Designing a nanobody against BenM

A helical protein surface that mixes oily and charged side chains poses a chemical problem: a binder must shield nonpolar atoms from water without leaving charges or hydrogen-bonding groups stranded. The target here is a segment of BenM, a bacterial helix-turn-helix transcriptional regulator. Every structure and outcome below is computed, and none is measured.

Target sequence: MQSNFLELVKVFVEIVDAGSLTRAAENLRMHRPAVTRALQQLEHSNGVRLLQRTTRQIYLTPEGKDFYHRSKP

Starting nanobody: QVQLQESGGGLVQAGGSLRLSCAASEHPSSYTFLGWFRQAPGKEREFVAAILYGIRFTYYADSVKGRFTISRDNAKRTQYLQMSSLKPEDTAVYYCAALKLESSASRSSFIIYWGQGTQVTVSS

Co-folded model of the target and the binder:
């Protein structure tokens, strides 16, 4: 609830770093649906999609790539 | 280490407006986000708004969405929080923050640099 934004950004970065929502959930010790919700909440706040998912993999959209690079030093 | 200096706090009537400013001692490109948090007496510090450096991305707490607007002027190293339709529950000390996301290998953490805070009091 407090600092919700910071948690959303951490989840997004972990998804990218881990390469999978399931692995990110494990690394963050979160339930998988909560990871999905966090990503969706971040995306909906500005009407952008940060990730594209298929049944087998995830990859960054152009917006997601830019967000990710701005979120890292 | 960045130093942040808030200004613009004060007493305002409910329904009124107030603009907070935060000046940074370093160029904002050194930080991932600029933002605002607030802390009411007896409560934990809570997120208010953030703006990403470099692209037009903002995020607002649900309690202020539609009423507050965060912006920045990179040339002046300054960010602003325009507060409108203020309510007594907005009464708090408002802290400017600079957030630096650091990661190594596959881990990320935030380093948060805080200002000293500026009091906003909204009377009914």
């Amino acid at each position: 609830m407090q600092s919700n934004f910071l948690e959303l950004v951490k989840v997004f970065v972990e998804i990218v770093d881990a390469g999978s929502l399931t692995r990110a959930a494990e690394n963050l010790r979160m339930h998988r649906p909560a990871v999905t919700r966090a990503l969706q909440q971040l995306e909906h706040s500005n009407g952008v999609r940060l990730l594209q998912r298929t049944t087998r993999q995830i990859y960054l959209t152009p917006e997601g790539k830019d967000f990710y690079h701005r979120s890292k030093p | 280490q960045v130093q942040l200096q808030e200004s613009g706090g004060g007493l305002v009537q409910a329904g009124g407006s107030l603009r907070l400013s935060c000046a940074a001692s370093e160029h904002p490109s050194s930080y991932t986000f600029l933002g605002w948090f607030r802390q009411a007496p007896g409560k934990e510090r809570e997120f208010v708004a953030a703006i990403l450096y470099g692209i037009r991305f903002t995020y607002y707490a649900d309690s202020v969405k539609g009423r507050f607007t965060i912006s920045r002027d990179n040339a002046k190293r300054t960010q602003y929080l325009q507060m409108s339709s203020l309510k007594p529950e907005d009464t708090a000390v408002y802290y400017c923050a600079a957030l630096k996301l650091e990661s190594s290998a596959s881990r990320s953490s935030f380093i948060i640099y805080w200002g000293q805070g500026t009091q906003v009091t909204v009377s009914s």

Residues are numbered sequentially along each chain, not by an antibody scheme. Each step changes the incumbent, the best nanobody so far. The starting design has no reliably predicted placement on BenM, so its contacts are unknown.

1. What happens when Y53F removes a hydroxyl in CDR2, while L101I moves a branch and S108D adds an acid in CDR3? Prediction: The variant ranks worse and is dropped. Its placement is also uncertain, so contacts offer no explanation.

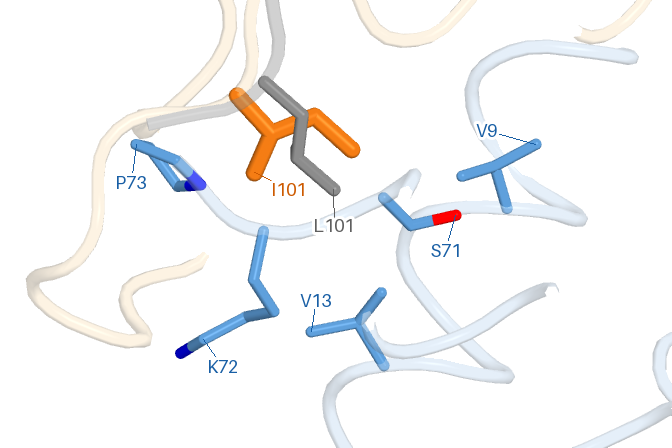
L101I near target Val9, Val13 and Lys72, with the old side chain gray, the new one orange and target residues blue, as in all close-ups. Each close-up shows one of several predicted models, with close polar atoms joined by dashes; a bond that most other predictions lack is treated as absent in the text.

2. How does the nanobody fare with F33V in CDR1 and L52Q and F57N in CDR2, which make nonpolar residues smaller or polar? Prediction: Computed binding goes down, still without a dependable pose. Less nonpolar surface to bury is one possible cause.

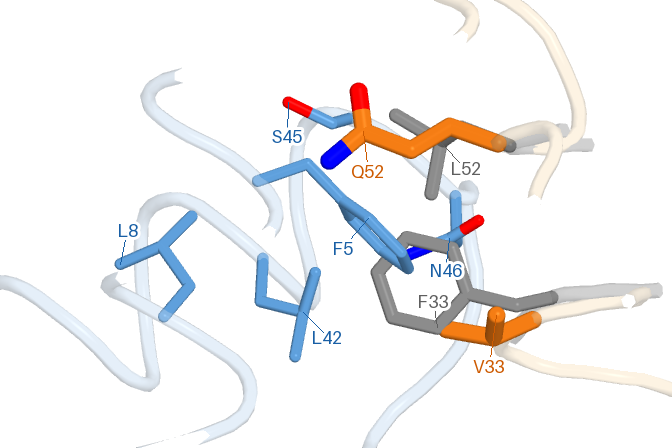
F33V and L52Q near target Phe5, Leu8 and Leu42, with the old binder laid onto the new pose.

3. What of I55M, T58V and Y59F, which give CDR2 a more flexible side chain and remove two hydroxyls? Prediction: The calculation disfavors the set. Placement remains unresolved, leaving the cause unknown, and the starting design stays.

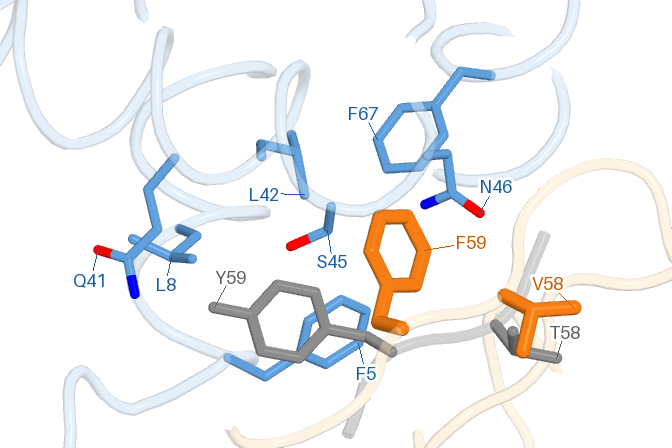
Y59F and T58V near target Phe5, Leu8, Ser45 and Asn46.

4. What does S108W do by replacing a small CDR3 serine with a large indole? Prediction: The design ranks better and becomes the incumbent, now with a well-defined pose. Trp108 lies against target Lys10, Val13 and Lys72 and hydrogen-bonds to Asp17. Indole probably suits this patch because its face covers valine and the lysines' hydrocarbon stems while its NH can serve the acid.

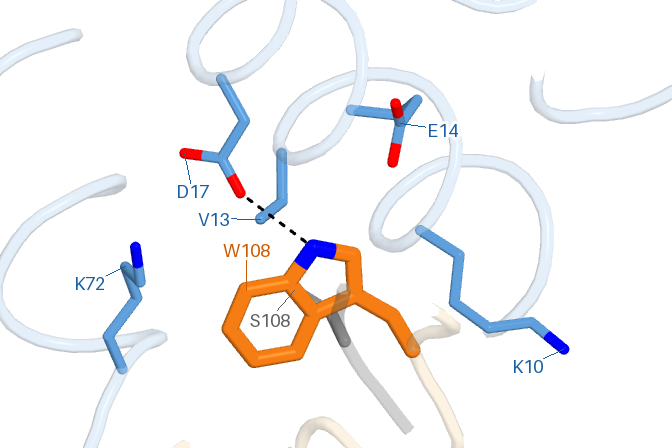
S108W with target Lys10, Val13, Asp17 and Lys72.

5. Binder Thr32 touches target Ser71 and hydrogen-bonds to its backbone, Phe33 rests on Phe5, Val9 and Phe67, and Tyr53 grazes Arg70. What follows from T32S, F33W and Y53R? Prediction: Computed binding goes up sharply, and all three are kept. Ser32 and Trp33 retain their predecessors' partners. Arg53 lies along target Arg70 and hydrogen-bonds to its backbone despite the shared charge, while framework Arg45 loses touch with target Met1. The new bond and larger ring may both help, but this step cannot separate them.

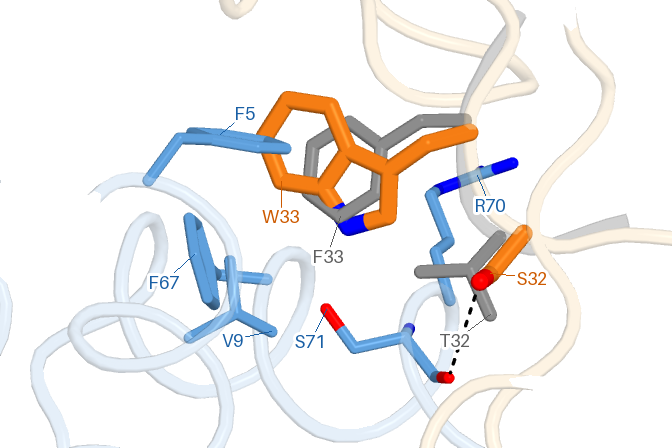
F33W and T32S with target Phe5, Val9, Phe67 and Ser71.

6. Binder Trp33 covers target Phe5, Val9 and Phe67. What does reversing that change alone, W33F, do? Prediction: The variant ranks worse, so tryptophan stays. Phenylalanine reaches the same partners, suggesting that the larger ring covers them somewhat better in this design.

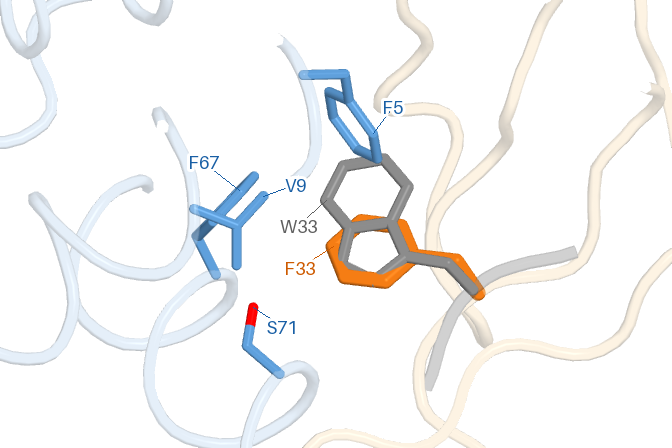
W33F with target Phe5, Val9 and Phe67.

7. Binder Trp33 sits on that nonpolar cluster, Arg53 bonds to the backbone of target Arg70, and Gly54 brushes Arg70. How do W33V, R53D and G54Y fare? Prediction: They are strongly disfavored by the calculation, and the pose becomes unreliable. Aspartate might seem a natural partner for Arg70, but it cannot donate arginine's hydrogen bond. Shrinking residue 33 or enlarging residue 54 could equally be responsible.

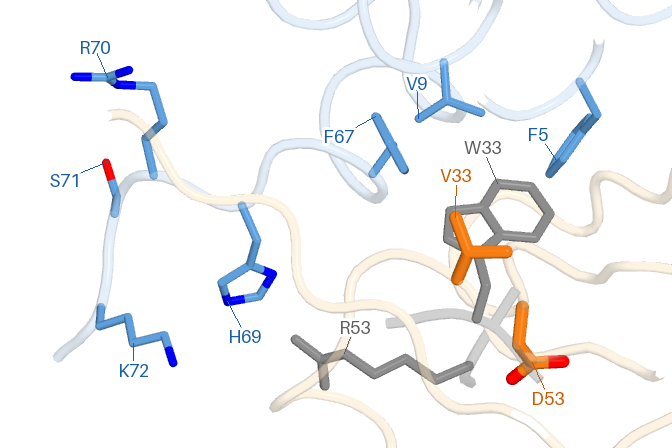
W33V and R53D near target Phe5, Val9, Phe67 and Arg70.

8. Binder Leu52 contacts target Phe67 and Arg70, Phe57 contacts Asn46, Leu50 and Phe67, and Arg107 sits near the like-charged Arg29. What comes of L52Q, F57Y and R107F? Prediction: Computed binding goes down steeply, and no trustworthy placement remains. Adding polar groups beside target Phe67 may cost more than removing a repulsion gains, though no change is tested alone.

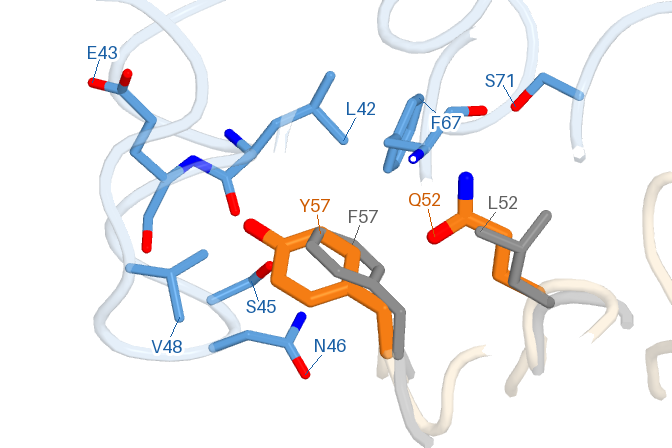
F57Y and L52Q near target Asn46, Val48 and Phe67, with the variant laid onto the earlier design's pose.

9. Ala105 in CDR3 has no lasting contact with BenM. What does adding a hydroxyl through A105S do? Prediction: The ranking is essentially unchanged, and alanine stays. Serine finds no steady partner either, as expected if the position faces solvent.

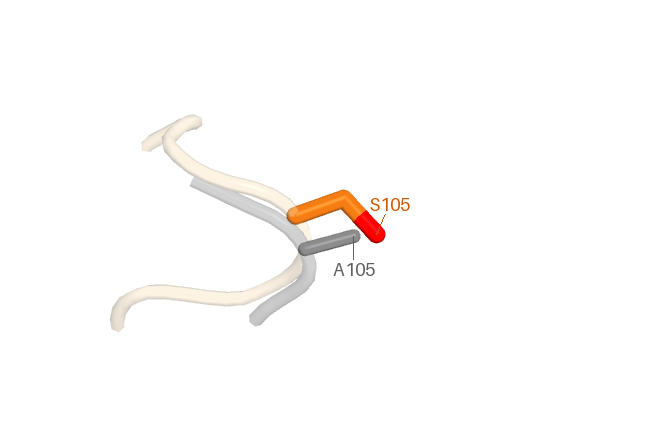
A105S, with no target residue close enough to draw.

10. Binder Trp33 covers the cluster around target Phe5, Arg53 engages Arg70, and Trp108 meets Lys10, Val13, Asp17, Lys72 and Pro73. What if W33F, R53Y and W108S restore the original residues? Prediction: The variant ranks far worse. Phe33 keeps its partners, but Tyr53 only skims Arg70 and Ser108 only skims Lys10. Binder Ser32 stops pressing against Ser71, while Tyr59 gains a hydrogen bond to target Gln41. Losing the interactions at 53 and 108 probably explains much of the fall.

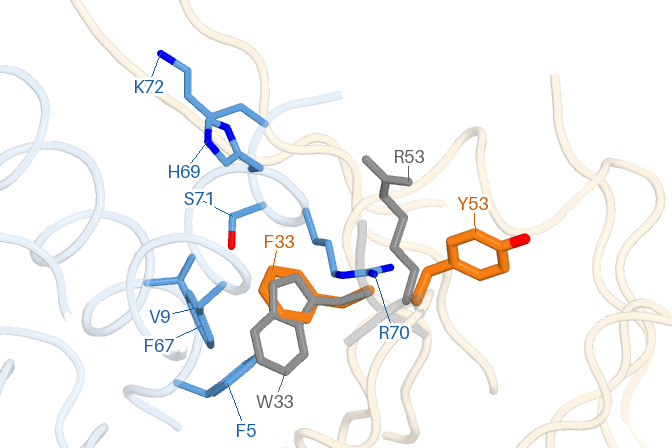
W33F and R53Y with target Phe5, Val9, Phe67 and Arg70.

11. Binder Gly54 lightly touches target Arg70, the backbone of Thr58 bonds to Asn46, and Ile112 in CDR3 lightly touches Leu6. What is the effect of G54A, T58I and I112L? Prediction: The calculation strongly disfavors them and no longer settles on a pose. The old contacts do not explain so large a loss, though CDR2 may need glycine's backbone freedom.

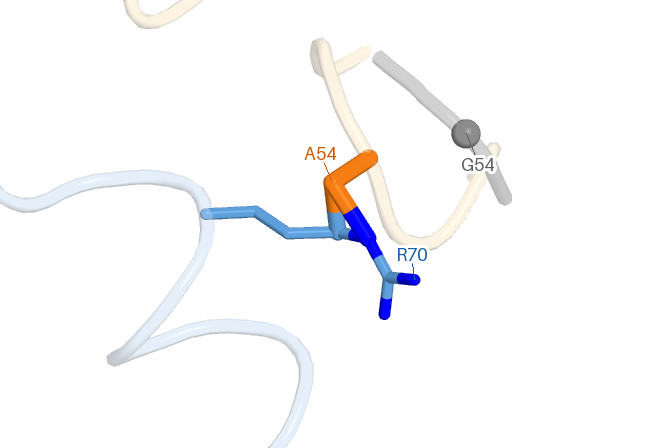
G54A beside target Arg70.

12. Binder Leu52 nestles against target Phe67 and Arg70. What does an aromatic ring do there, through L52F? Prediction: Computed binding goes down by a wide margin. Phe52 adds target Asp66 to its partners, Ile55 gains contact with Glu63 and a backbone bond to Asp66, and Tyr59 bonds to Gln41. However, binder Ser32 and Arg53 lose their hydrogen bonds to the backbone of Ser71 and Arg70. The ring seems to shift the loops, and the added contacts do not compensate.

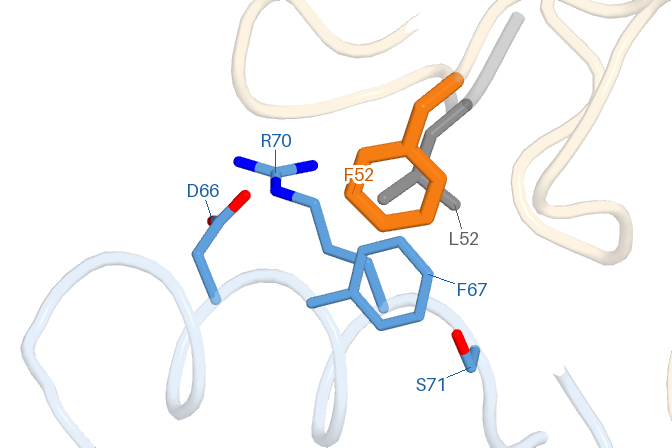
L52F with target Asp66, Phe67, Arg70 and Ser71.

13. Ile55 in CDR2 leans on target Arg70, while Glu102 and Ser103 in CDR3 have no stable partners. How do I55G, E102V and S103R compare? Prediction: The set is favored by the calculation and becomes the incumbent. Gly55 and Val102 make no persistent contact, but Arg103 forms a salt bridge with target Glu14. That pairing is a plausible cause, though removing Glu102's negative charge or loosening CDR2 could contribute.

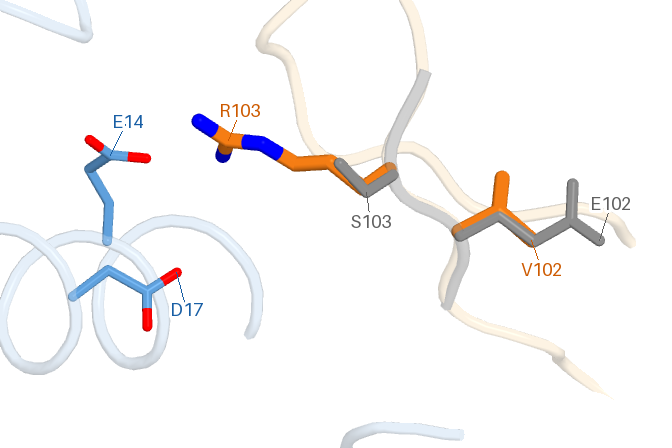
S103R and E102V near target Glu14 and Asp17.

14. Binder Leu52 meets target Phe67 and Arg70, Tyr59 lies on Phe5, Leu8 and Ser45, and Ser109 in CDR3 just reaches Lys10. What results from L52Y, Y59V and S109A? Prediction: The design ranks much worse, and its placement becomes uncertain. A ring at 52 may again disturb the fit, and valine probably cannot cover the surface that Tyr59 does.

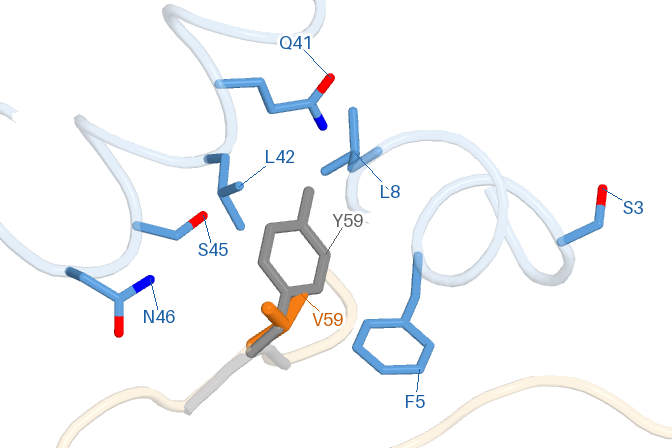
Y59V near target Phe5, Leu8 and Ser45.

15. Binder Ser109 sits at the edge of target Lys10's reach. What does the opposite charge introduced by S109E do? Prediction: Computed binding holds about level, and serine stays. Glu109 does form a salt bridge with Lys10, but the attraction may only repay the cost of shedding water and ordering two flexible side chains.

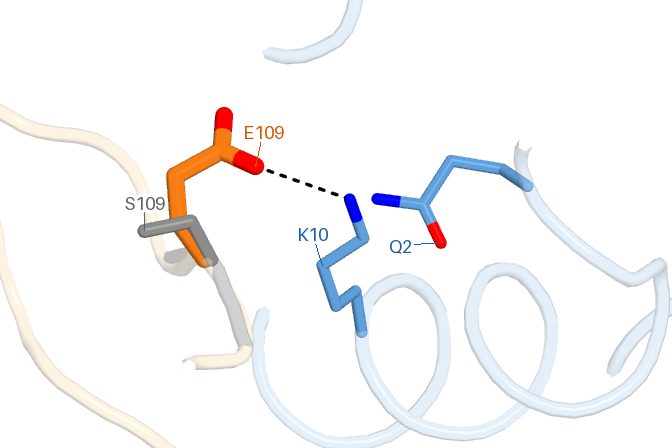
S109E with target Gln2 and Lys10.

16. Binder Trp33 still rests on target Phe5, Val9 and Phe67. How does W33F fare in the present incumbent? Prediction: It ranks about the same, and tryptophan is retained. Phe33 keeps those partners. Binder Arg53 and Gly54 gain hydrogen bonds to the target's His69 backbone and Arg70, respectively. Phe57 trades Glu63 and Asp66 for Leu42, and Thr58 loses its backbone bond to Ser45. These adjustments may offset the smaller ring, so tryptophan's advantage in step 6 appears to depend on context.

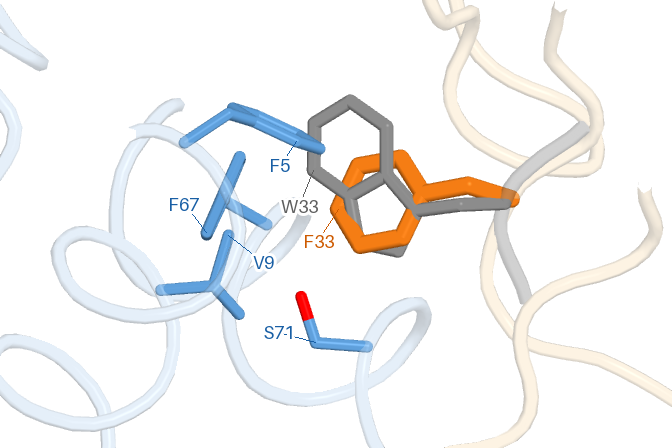
W33F with target Phe5, Val9, Phe67 and Ser71.

The best design comes from step 13 and carries T32S, F33W, Y53R, I55G, E102V, S103R and S108W. It ranks far better than the start, and its interface is predicted with confidence.

Final nanobody: QVQLQESGGGLVQAGGSLRLSCAASEHPSSYSWLGWFRQAPGKEREFVAAILRGGRFTYYADSVKGRFTISRDNAKRTQYLQMSSLKPEDTAVYYCAALKLVRSASRWSFIIYWGQGTQVTVSS

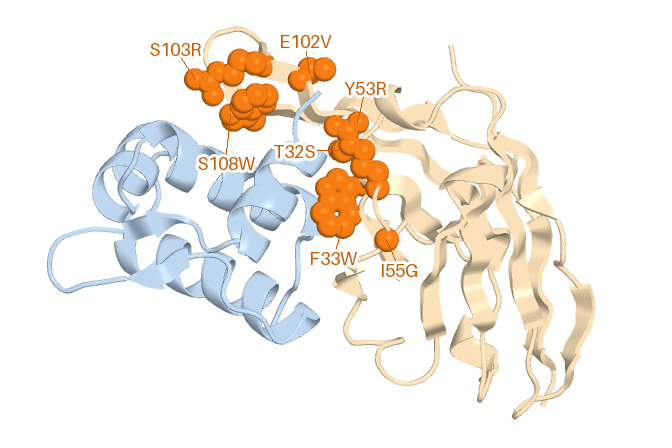
The final complex, with the target pale blue, the binder pale orange and side chains that differ from the start as orange spheres.

The predictions favor nonpolar cover over target Phe5, Leu6, Leu8, Val9 and Phe67. The binder supplies it with tryptophan at 33, where phenylalanine sometimes suffices, leucine at 52, and the rings of Phe57, Tyr59 and Phe110, supported by Phe47, Ala50 and Leu99. The clearest single gain is tryptophan at 108, which spans target Lys10, Val13 and Lys72 while bonding to Asp17.

Around this core, the favored design places a small hydroxyl at 32 and arginine at 53 against the backbone of target residues 70 to 72, and arginine at 103 opposite Glu14, although none of these is tested alone. The calculations argue against extra bulk at 52 and, less certainly because the changes come in groups, against polar groups at 52 and 57, valine at 33 or 59, and replacing Gly54. A hydroxyl at 105 or a salt bridge from 109 brings no clear predicted benefit.